Side-chain substitutions in an antibody Fv directed at a helix-turn-helix regulator

The surface covered by the binder runs from a charged helical face across a loop bearing serine and arginine to a neighbouring turn between strands. It belongs to a helix-turn-helix transcriptional regulator from Actinomycetes, and the binder is an antibody Fv. All structures and binding effects described here are computed estimates that await testing by experiment.

The target sequence is: MVTATSSRALAHPARDEIRLDGVLHALADPVRMCVVRELASDGGELSCSRFALPVTKSTTTHHFRVLRESGVIRQIYRGTAKMNVLRREDLDAVFPGLLDGVLAAAAAEASREA

The starting design is: VH: QVQLQQSRAELARPGASVKMSCKASGYDIAKKYMQWVKQRPGQALEWIGYINLYVRLTKNNQKFKDKATLTADKSSSTAYMQLSSLTSDDSAVYYCARGADYLDYWGQGTTLTVSS VL: DIVLTQSPAILSVTPGDSVSLSCRASQSIDDEVHWYQQRSHESPRLLITYASELASGIPSRFSGNGSGTDFTLNINSVETEDFGMYFCQQVDNGALTFGGGTKLEIK

In silico complex, binder last:
Amino acid sequence: MVTATSSRALAHPARDEIRLDGVLHALADPVRMCVVRELASDGGELSCSRFALPVTKSTTTHHFRVLRESGVIRQIYRGTAKMNVLRREDLDAVFPGLLDGVLAAAAAEASREA
Amino acid sequence: QVQLQQSRAELARPGASVKMSCKASGYDIAKKYMQWVKQRPGQALEWIGYINLYVRLTKNNQKFKDKATLTADKSSSTAYMQLSSLTSDDSAVYYCARGADYLDYWGQGTTLTVSS
Amino acid sequence: DIVLTQSPAILSVTPGDSVSLSCRASQSIDDEVHWYQQRSHESPRLLITYASELASGIPSRFSGNGSGTDFTLNINSVETEDFGMYFCQQVDNGALTFGGGTKLEIK
Repeated sequence: MVTATSSRALAHPARDEIRLDGVLHALADPVRMCVVRELASDGGELSCSRFALPVTKSTTTHHFRVLRESGVIRQIYRGTAKMNVLRREDLDAVFPGLLDGVLAAAAAEASREA
Repeated sequence: QVQLQQSRAELARPGASVKMSCKASGYDIAKKYMQWVKQRPGQALEWIGYINLYVRLTKNNQKFKDKATLTADKSSSTAYMQLSSLTSDDSAVYYCARGADYLDYWGQGTTLTVSS
Repeated sequence: DIVLTQSPAILSVTPGDSVSLSCRASQSIDDEVHWYQQRSHESPRLLITYASELASGIPSRFSGNGSGTDFTLNINSVETEDFGMYFCQQVDNGALTFGGGTKLEIK
């Protein structure tokens, strides 16, 4: 349980620190929902550069920070590249059915707008 | 395991359209990005665009926005690229390839020859 | 718009030589460069991801390094099967860009 004190380590809530209001807030944004849906589709790691988001780079950085600090995603360095992965196992453990329900609702909404 | 099998070579006249296919096996085509890449003989690789069915996104290189139309069919596990208003500049090998940041599996390529 | 510039365009070597291929980005792309090999009449094959990570099944004589704007693919003791084209690639805002390529040919 040794915690690195490196300035490169990114802060993430432990599984037990993930709060429902934080997760719901993180998912209640169209840009962040797009990121989460792309991560859920892929199932693996995606770099920040992968996402074609209709916002500035500074706004993009803010969105990823909100997702990270809520516990929805984990950010990991591969070299100097920042990779993103969905914390599905953690979210399913603390809020059974929540993530899948939100993703299903988002897919249904997207189908109606087509 | 993962395989991308592309349709066979095409011969077309200027002004026509062609639709080529890329059949995926070993994974759910709807869950991964499918990229399309052009390569003229002896030339570099040129990115055309991608499709991701799960998030209902397509993105084309601006150069190919009016040239290439990307679609996919989950039930047949097949991605498609239609090239329209063909010219001799469209003569090339076209690859489908799987991946988001990098391309880990590639089809064998489909050769398109446009001749008058 | 990020441009990847590869040099040299053609590199002629004898089997057994060690070589380095350059890829230069027009602005910083961190470590987010990937390398492909394309032998004559074949599809491209992934060699290196994120500047230095060897892809599955790739021989250890291949290696990569670099960060920011300057990247290198190294081939230690070139074998006859290594002749062909080499491309670098990056992604920015969802768009993929390839370098112009380096042809590795027998001297």

Numbering is sequential along each chain and follows no antibody convention. At the start, heavy-chain CDR-H1 and CDR-H2 lie over the target helix at R37, E38, S41 and D42. Target R50 is surrounded by heavy-chain Y33, Y50 and A100 and light-chain V91, while light-chain N93 and G94 pair their backbone with that of target S49. Light-chain CDR-L1 and CDR-L2 cover the target from R78 to M83. Each variant is made from the best design so far, the incumbent, and compared with it.

With V to L at light-chain position 91, predicted binding holds steady. This CDR-L3 valine rests against target S49 and R50, and the longer leucine meets the same residues, while heavy-chain A100 loses its packing against R50. The site appears to accept either aliphatic side chain, and the starting design remains the incumbent.

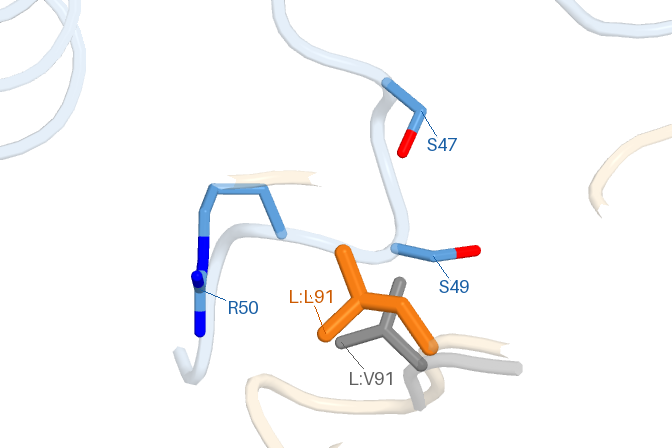
V to L at light-chain position 91 near target S47, S49 and R50, with the old side chain gray, the new one orange and target residues blue. In every panel, a dashed line is a polar contact in that particular model; the text counts only contacts that most of the models share.

Once D to S at light-chain position 30 and N to L at light-chain position 93 are in the sequence, affinity is expected to be lower. In the incumbent, D30 of CDR-L1 lies against target T80, and N93 of CDR-L3 shares a backbone hydrogen bond with target S49. The variant cannot be placed reliably, so its contacts are unknown. Leucine may suit this polar loop poorly, but either substitution could be responsible, and neither is kept.

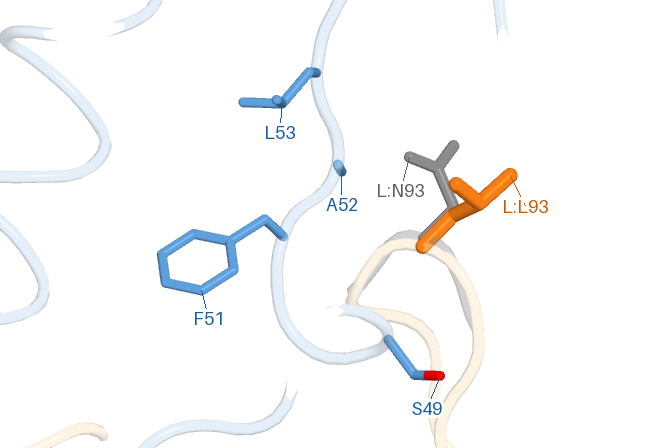
N to L at light-chain position 93, with target S49, F51, A52 and L53.

Modeling suggests that, upon L to F at light-chain position 96, the binder gains affinity for the target. Neither side chain at this CDR-L3 position touches the target consistently, so direct contacts do not explain the gain. The aromatic ring may support the surrounding binder loops. This variant becomes the incumbent.

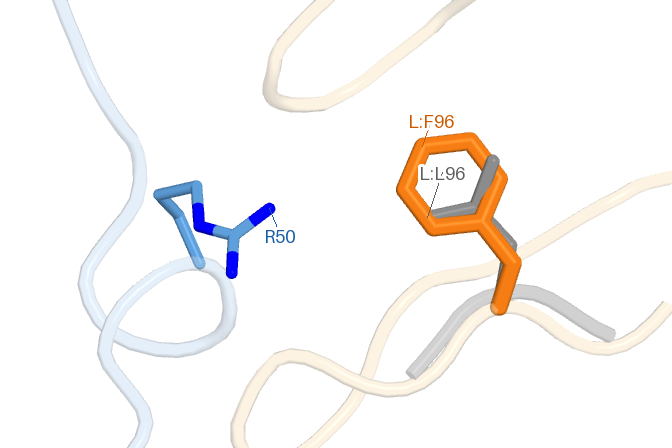
L to F at light-chain position 96, with target R50.

With Y to S at light-chain position 50 and G to L at light-chain position 94, predicted binding weakens greatly. The CDR-L2 tyrosine lies against target M83 in the incumbent, and the CDR-L3 glycine bonds to the backbone of target S49 and R50. No dependable arrangement emerges for the variant. Serine removes an aromatic surface and leucine may crowd a close backbone approach, but their effects cannot be separated here. Both are discarded.

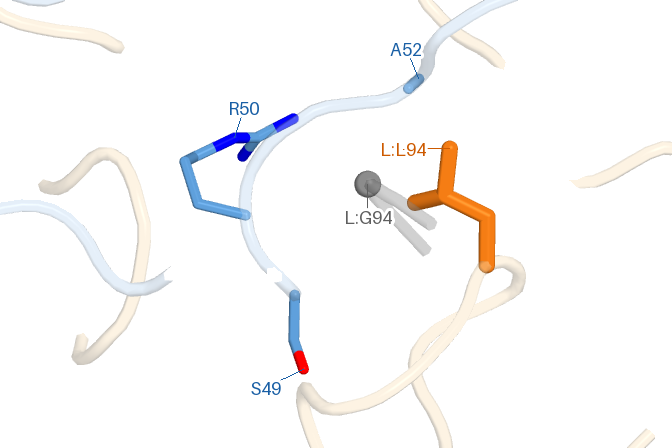
G to L at light-chain position 94, overlaid on the incumbent's pose, with target S49, R50 and A52.

Once A to G at heavy-chain position 100 is in place, computed affinity is essentially unchanged. The CDR-H3 alanine both packs against target R50 and hydrogen-bonds to it through the backbone. Glycine keeps only the bond, which suggests that the methyl group contributes little. The incumbent stands.

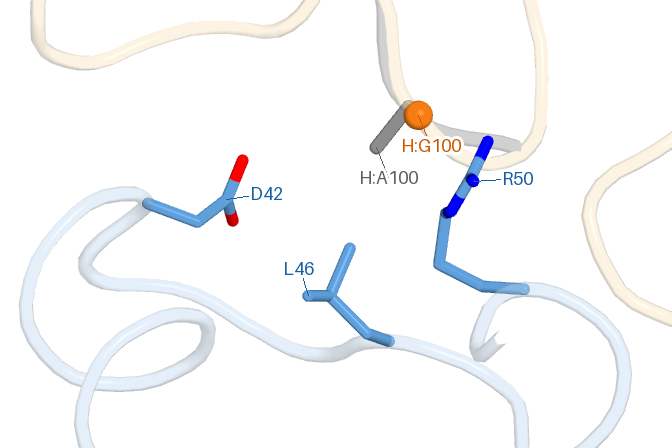
A to G at heavy-chain position 100, with target D42, L46 and R50.

Modeling suggests that, after Y to Q at heavy-chain position 50, the binder retains its affinity. Glutamine preserves the hydrogen bond from this CDR-H2 position to target R50 but lacks the ring's packing. Elsewhere, some packing against target E38, S49 and A52 disappears, and light-chain G94 gains a backbone bond to target R50. These changes may offset one another, and the substitution is not adopted.

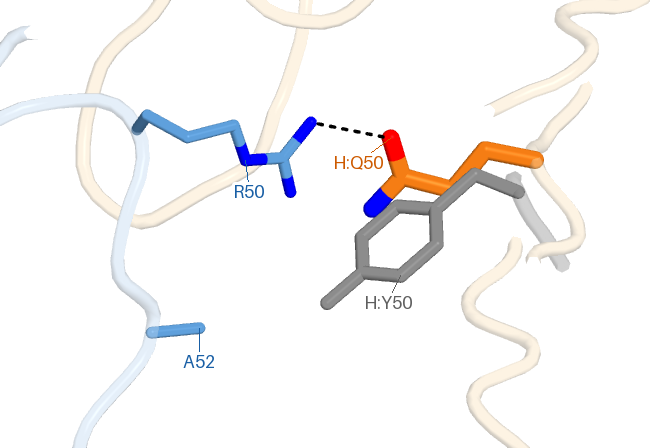
Y to Q at heavy-chain position 50, with target R50 and A52.

With D to T at heavy-chain position 101 and D to E at light-chain position 31, predicted binding stays about level. Threonine gives up the CDR-H3 aspartate's hydrogen bonds to target S47 and only grazes target L46 and R50. The CDR-L1 glutamate, like the aspartate it replaces, engages target G79 and T80. Among other shifts, heavy-chain K32 loses its salt bridge to target D42, while light-chain E32 picks up a bond to target S47, perhaps compensating. The incumbent is retained.

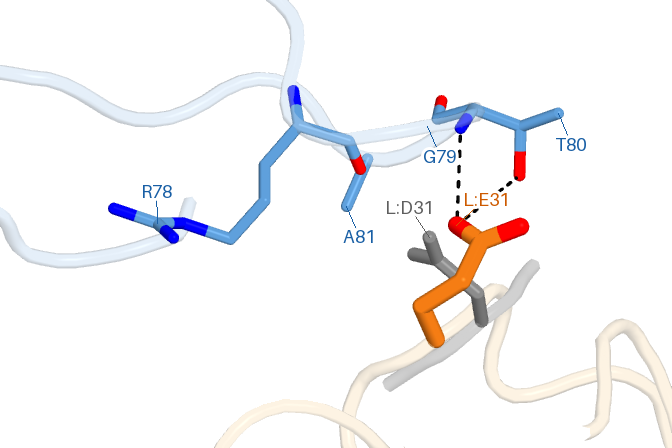
D to E at light-chain position 31, with target R78, G79, T80 and A81.

Once N to L at heavy-chain position 52 and D to E at light-chain position 92 are in the sequence, affinity is expected to be much higher. The CDR-H2 asparagine hardly reaches target S41, whereas leucine lies against both E38 and S41 on the target helix. In CDR-L3, an aspartate that only brushes target S49 becomes a glutamate long enough to form a salt bridge with target K57. Heavy-chain Y33 also gains packing against target L46. Either substitution could supply the gain, and both pass into the new incumbent.

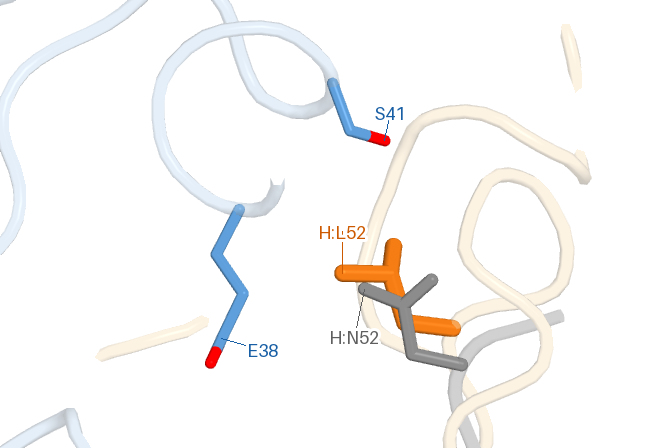
N to L at heavy-chain position 52, with target E38 and S41.

Modeling suggests that, upon A to G at heavy-chain position 100, E to L at light-chain position 32 and V to L at light-chain position 91, the binder gains affinity. Heavy-chain G100 keeps the backbone bond to target R50, and light-chain L91 still covers target S49 and R50. In CDR-L1, L32 trades a hydrogen bond to target S49 for packing against target S47 while staying on A81, and bonding to target T80 passes from light-chain D31 to D30. Because the other two substitutions were neutral alone, light-chain L32 is a plausible contributor, although those comparisons used earlier incumbents and L32 is not tested alone. All three are carried forward.

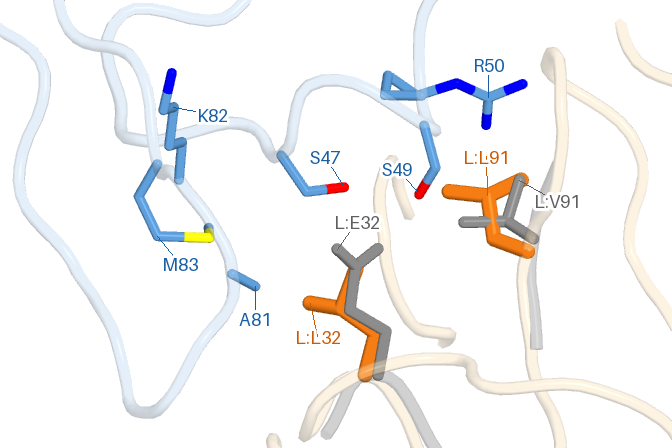
E to L at light-chain position 32 and V to L at light-chain position 91, with target S47, S49, R50, A81, K82 and M83.

With V to E at heavy-chain position 55 and D to Y at heavy-chain position 101, predicted binding weakens sharply. In the incumbent, the CDR-H2 valine rests on target R37 and the CDR-H3 aspartate hydrogen-bonds to target S47. The variant's placement is too uncertain to assign contacts. Tyrosine may be too bulky where threonine was tolerated, and glutamate, though complementary to target R37, would also lie near target E38. Neither is kept.

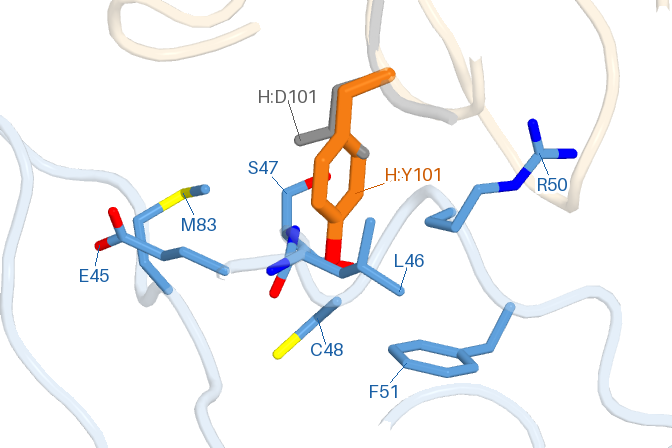
D to Y at heavy-chain position 101, overlaid on the incumbent's pose, with target residues including L46, S47 and R50.

Once G to D at heavy-chain position 99 is introduced, computed affinity is much lower. This CDR-H3 glycine makes only glancing contact with target R50, but aspartate brings a carboxylate close to that of target D42. Repulsion between the negative charges is the likely cause, and light-chain N93 also loses its bond to the backbone of target L53. The incumbent keeps its glycine.

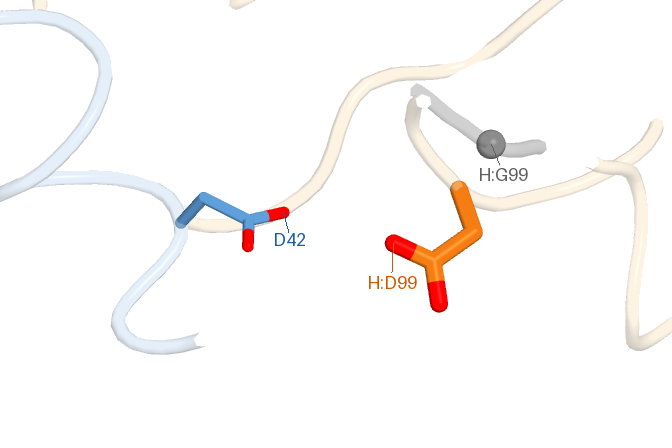
G to D at heavy-chain position 99, with target D42.

Modeling suggests that, after V to A at heavy-chain position 55, L to P at light-chain position 32 and F to W at light-chain position 96, the binder loses affinity. Alanine gives up valine's contact with target R37, and proline keeps target A81 but loses S47, while light-chain D30 and D31 rearrange their contacts. Tryptophan, like phenylalanine, only skims target R50. Reduced packing could account for the loss, though no single substitution is isolated. The variant is set aside.

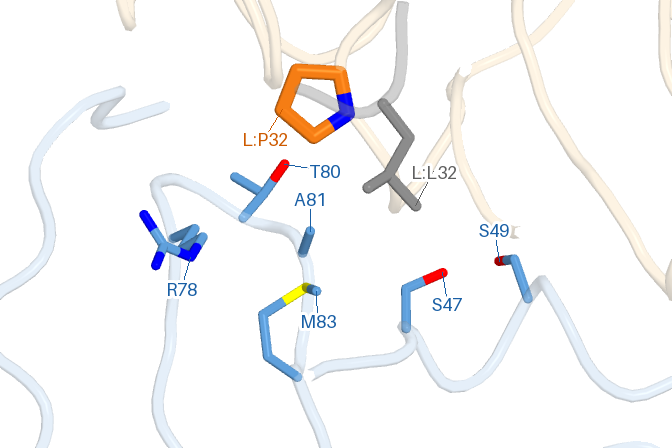
L to P at light-chain position 32, with target S47, S49, R78, T80, A81 and M83.

With G to E at heavy-chain position 100, predicted binding falls steeply. Glycine bonds to target R50 through its backbone, whereas the variant yields no trustworthy complex. Glutamate might seem a natural partner for arginine, but target E38 and D42 are also nearby. Since alanine and glycine are both accepted, excess size, negative charge or both probably explain the result. The incumbent stands.

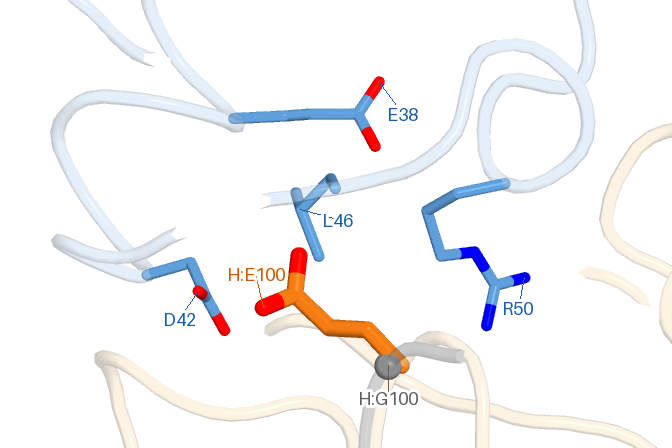
G to E at heavy-chain position 100, overlaid on the incumbent's pose, with target E38, D42, L46 and R50.

Once G to L at light-chain position 94 is made on its own, affinity is expected to be far lower. The glycine backbone bonds to target S49 and R50, and with leucine the model finds no secure placement. This close approach probably needs glycine's small size or conformational freedom. The substitution could thus explain the earlier loss when paired with serine at light-chain position 50, though that does not show the serine to be harmless. It is again discarded.

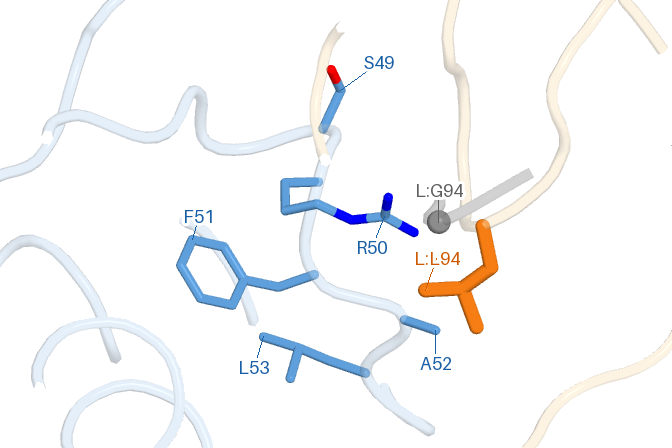
G to L at light-chain position 94, overlaid on the incumbent's pose, with target S49 through L53.

Modeling suggests that, upon V to T at heavy-chain position 55, L to Q at light-chain position 32 and F to L at light-chain position 96, the binder loses a great deal of affinity. In the incumbent, valine covers target R37, leucine covers target S47 and A81, and phenylalanine lies at the edge of target R50. The new contacts cannot be resolved. Two packing residues become polar and an earlier favorable substitution is reversed, so the cost may be shared. None is adopted.

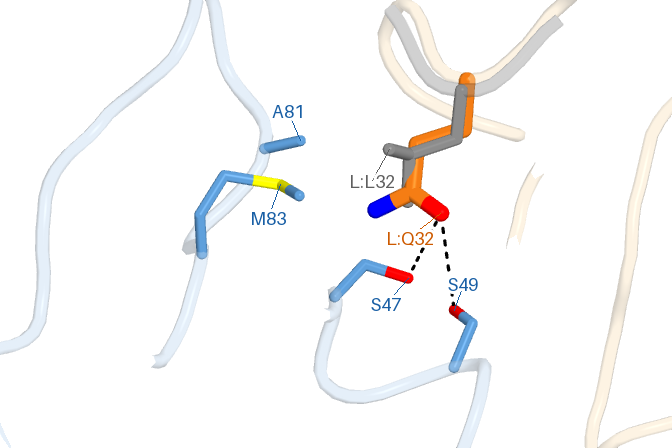
L to Q at light-chain position 32, with target S47, S49, A81 and M83.

With Y to G at heavy-chain position 50, D to S at heavy-chain position 101 and E to Y at light-chain position 92, predicted binding weakens severely. The incumbent's tyrosine flanks target R50 and its aspartate bonds to target S47. Its glutamate by now only brushes target S49, without the earlier salt bridge. The variant has no reliable bound structure. Glycine may leave a gap beside target R50 that glutamine did not, but the three effects are confounded, and the incumbent is unchanged.

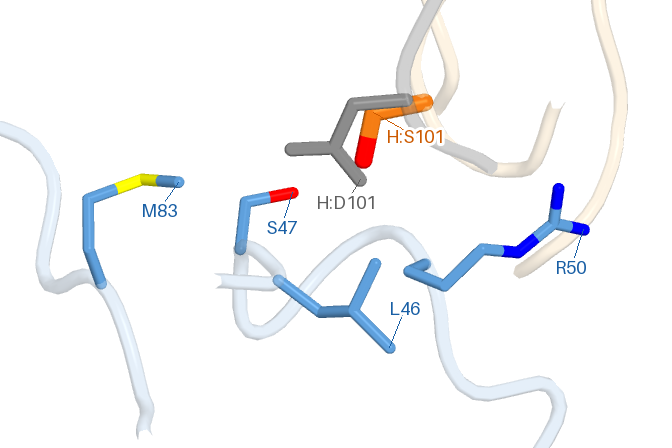
D to S at heavy-chain position 101, overlaid on the incumbent's pose, with target L46, S47, R50 and M83.

The best design overall therefore carries heavy-chain L52 and G100 together with light-chain L32, L91, E92 and F96. Its interface is modelled with confidence, and it is predicted to bind far better than the starting design.

Its sequence is: VH: QVQLQQSRAELARPGASVKMSCKASGYDIAKKYMQWVKQRPGQALEWIGYILLYVRLTKNNQKFKDKATLTADKSSSTAYMQLSSLTSDDSAVYYCARGGDYLDYWGQGTTLTVSS VL: DIVLTQSPAILSVTPGDSVSLSCRASQSIDDLVHWYQQRSHESPRLLITYASELASGIPSRFSGNGSGTDFTLNINSVETEDFGMYFCQQLENGAFTFGGGTKLEIK

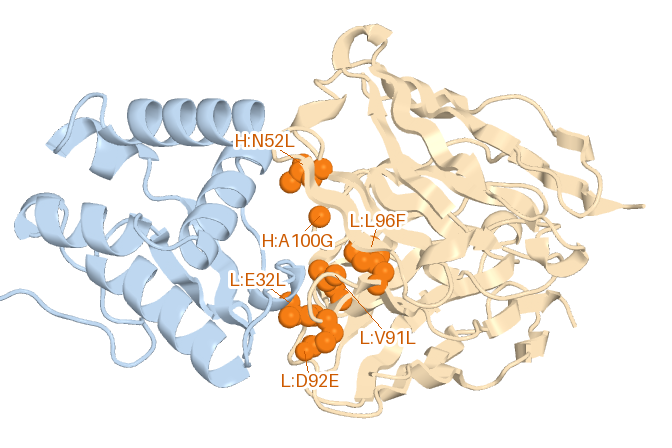
The whole final complex, with the target pale blue, the binder pale orange and the side chains that differ from the start as orange spheres.

The predictions favor a binder that encloses target R50 and follows the backbone at target S49 closely. Heavy-chain Y33 and Y50 and light-chain L91 provide the enclosure, with glutamine tolerated at heavy-chain position 50 and valine at light-chain position 91. Backbone bonds come from light-chain N93 and G94 and from glycine or alanine at heavy-chain position 100. Heavy-chain D101 holds target S47, although threonine is tolerated in one combination.

Around this center, the favored designs place aliphatic side chains against a largely polar surface: heavy-chain L52 on target E38, heavy-chain V55 on target R37, and light-chain L32 on target S47 and A81. These preferences, like that for light-chain E92, rest on combined substitutions, whereas phenylalanine at light-chain position 96 helps on its own despite scant contact. Light-chain D30, Y50 and E53 complete the interface at target T80, M83 and R78, respectively. The predictions argue most clearly against acidic side chains at heavy-chain positions 99 and 100, near target D42, and against bulk at light-chain position 94, where the two backbones meet.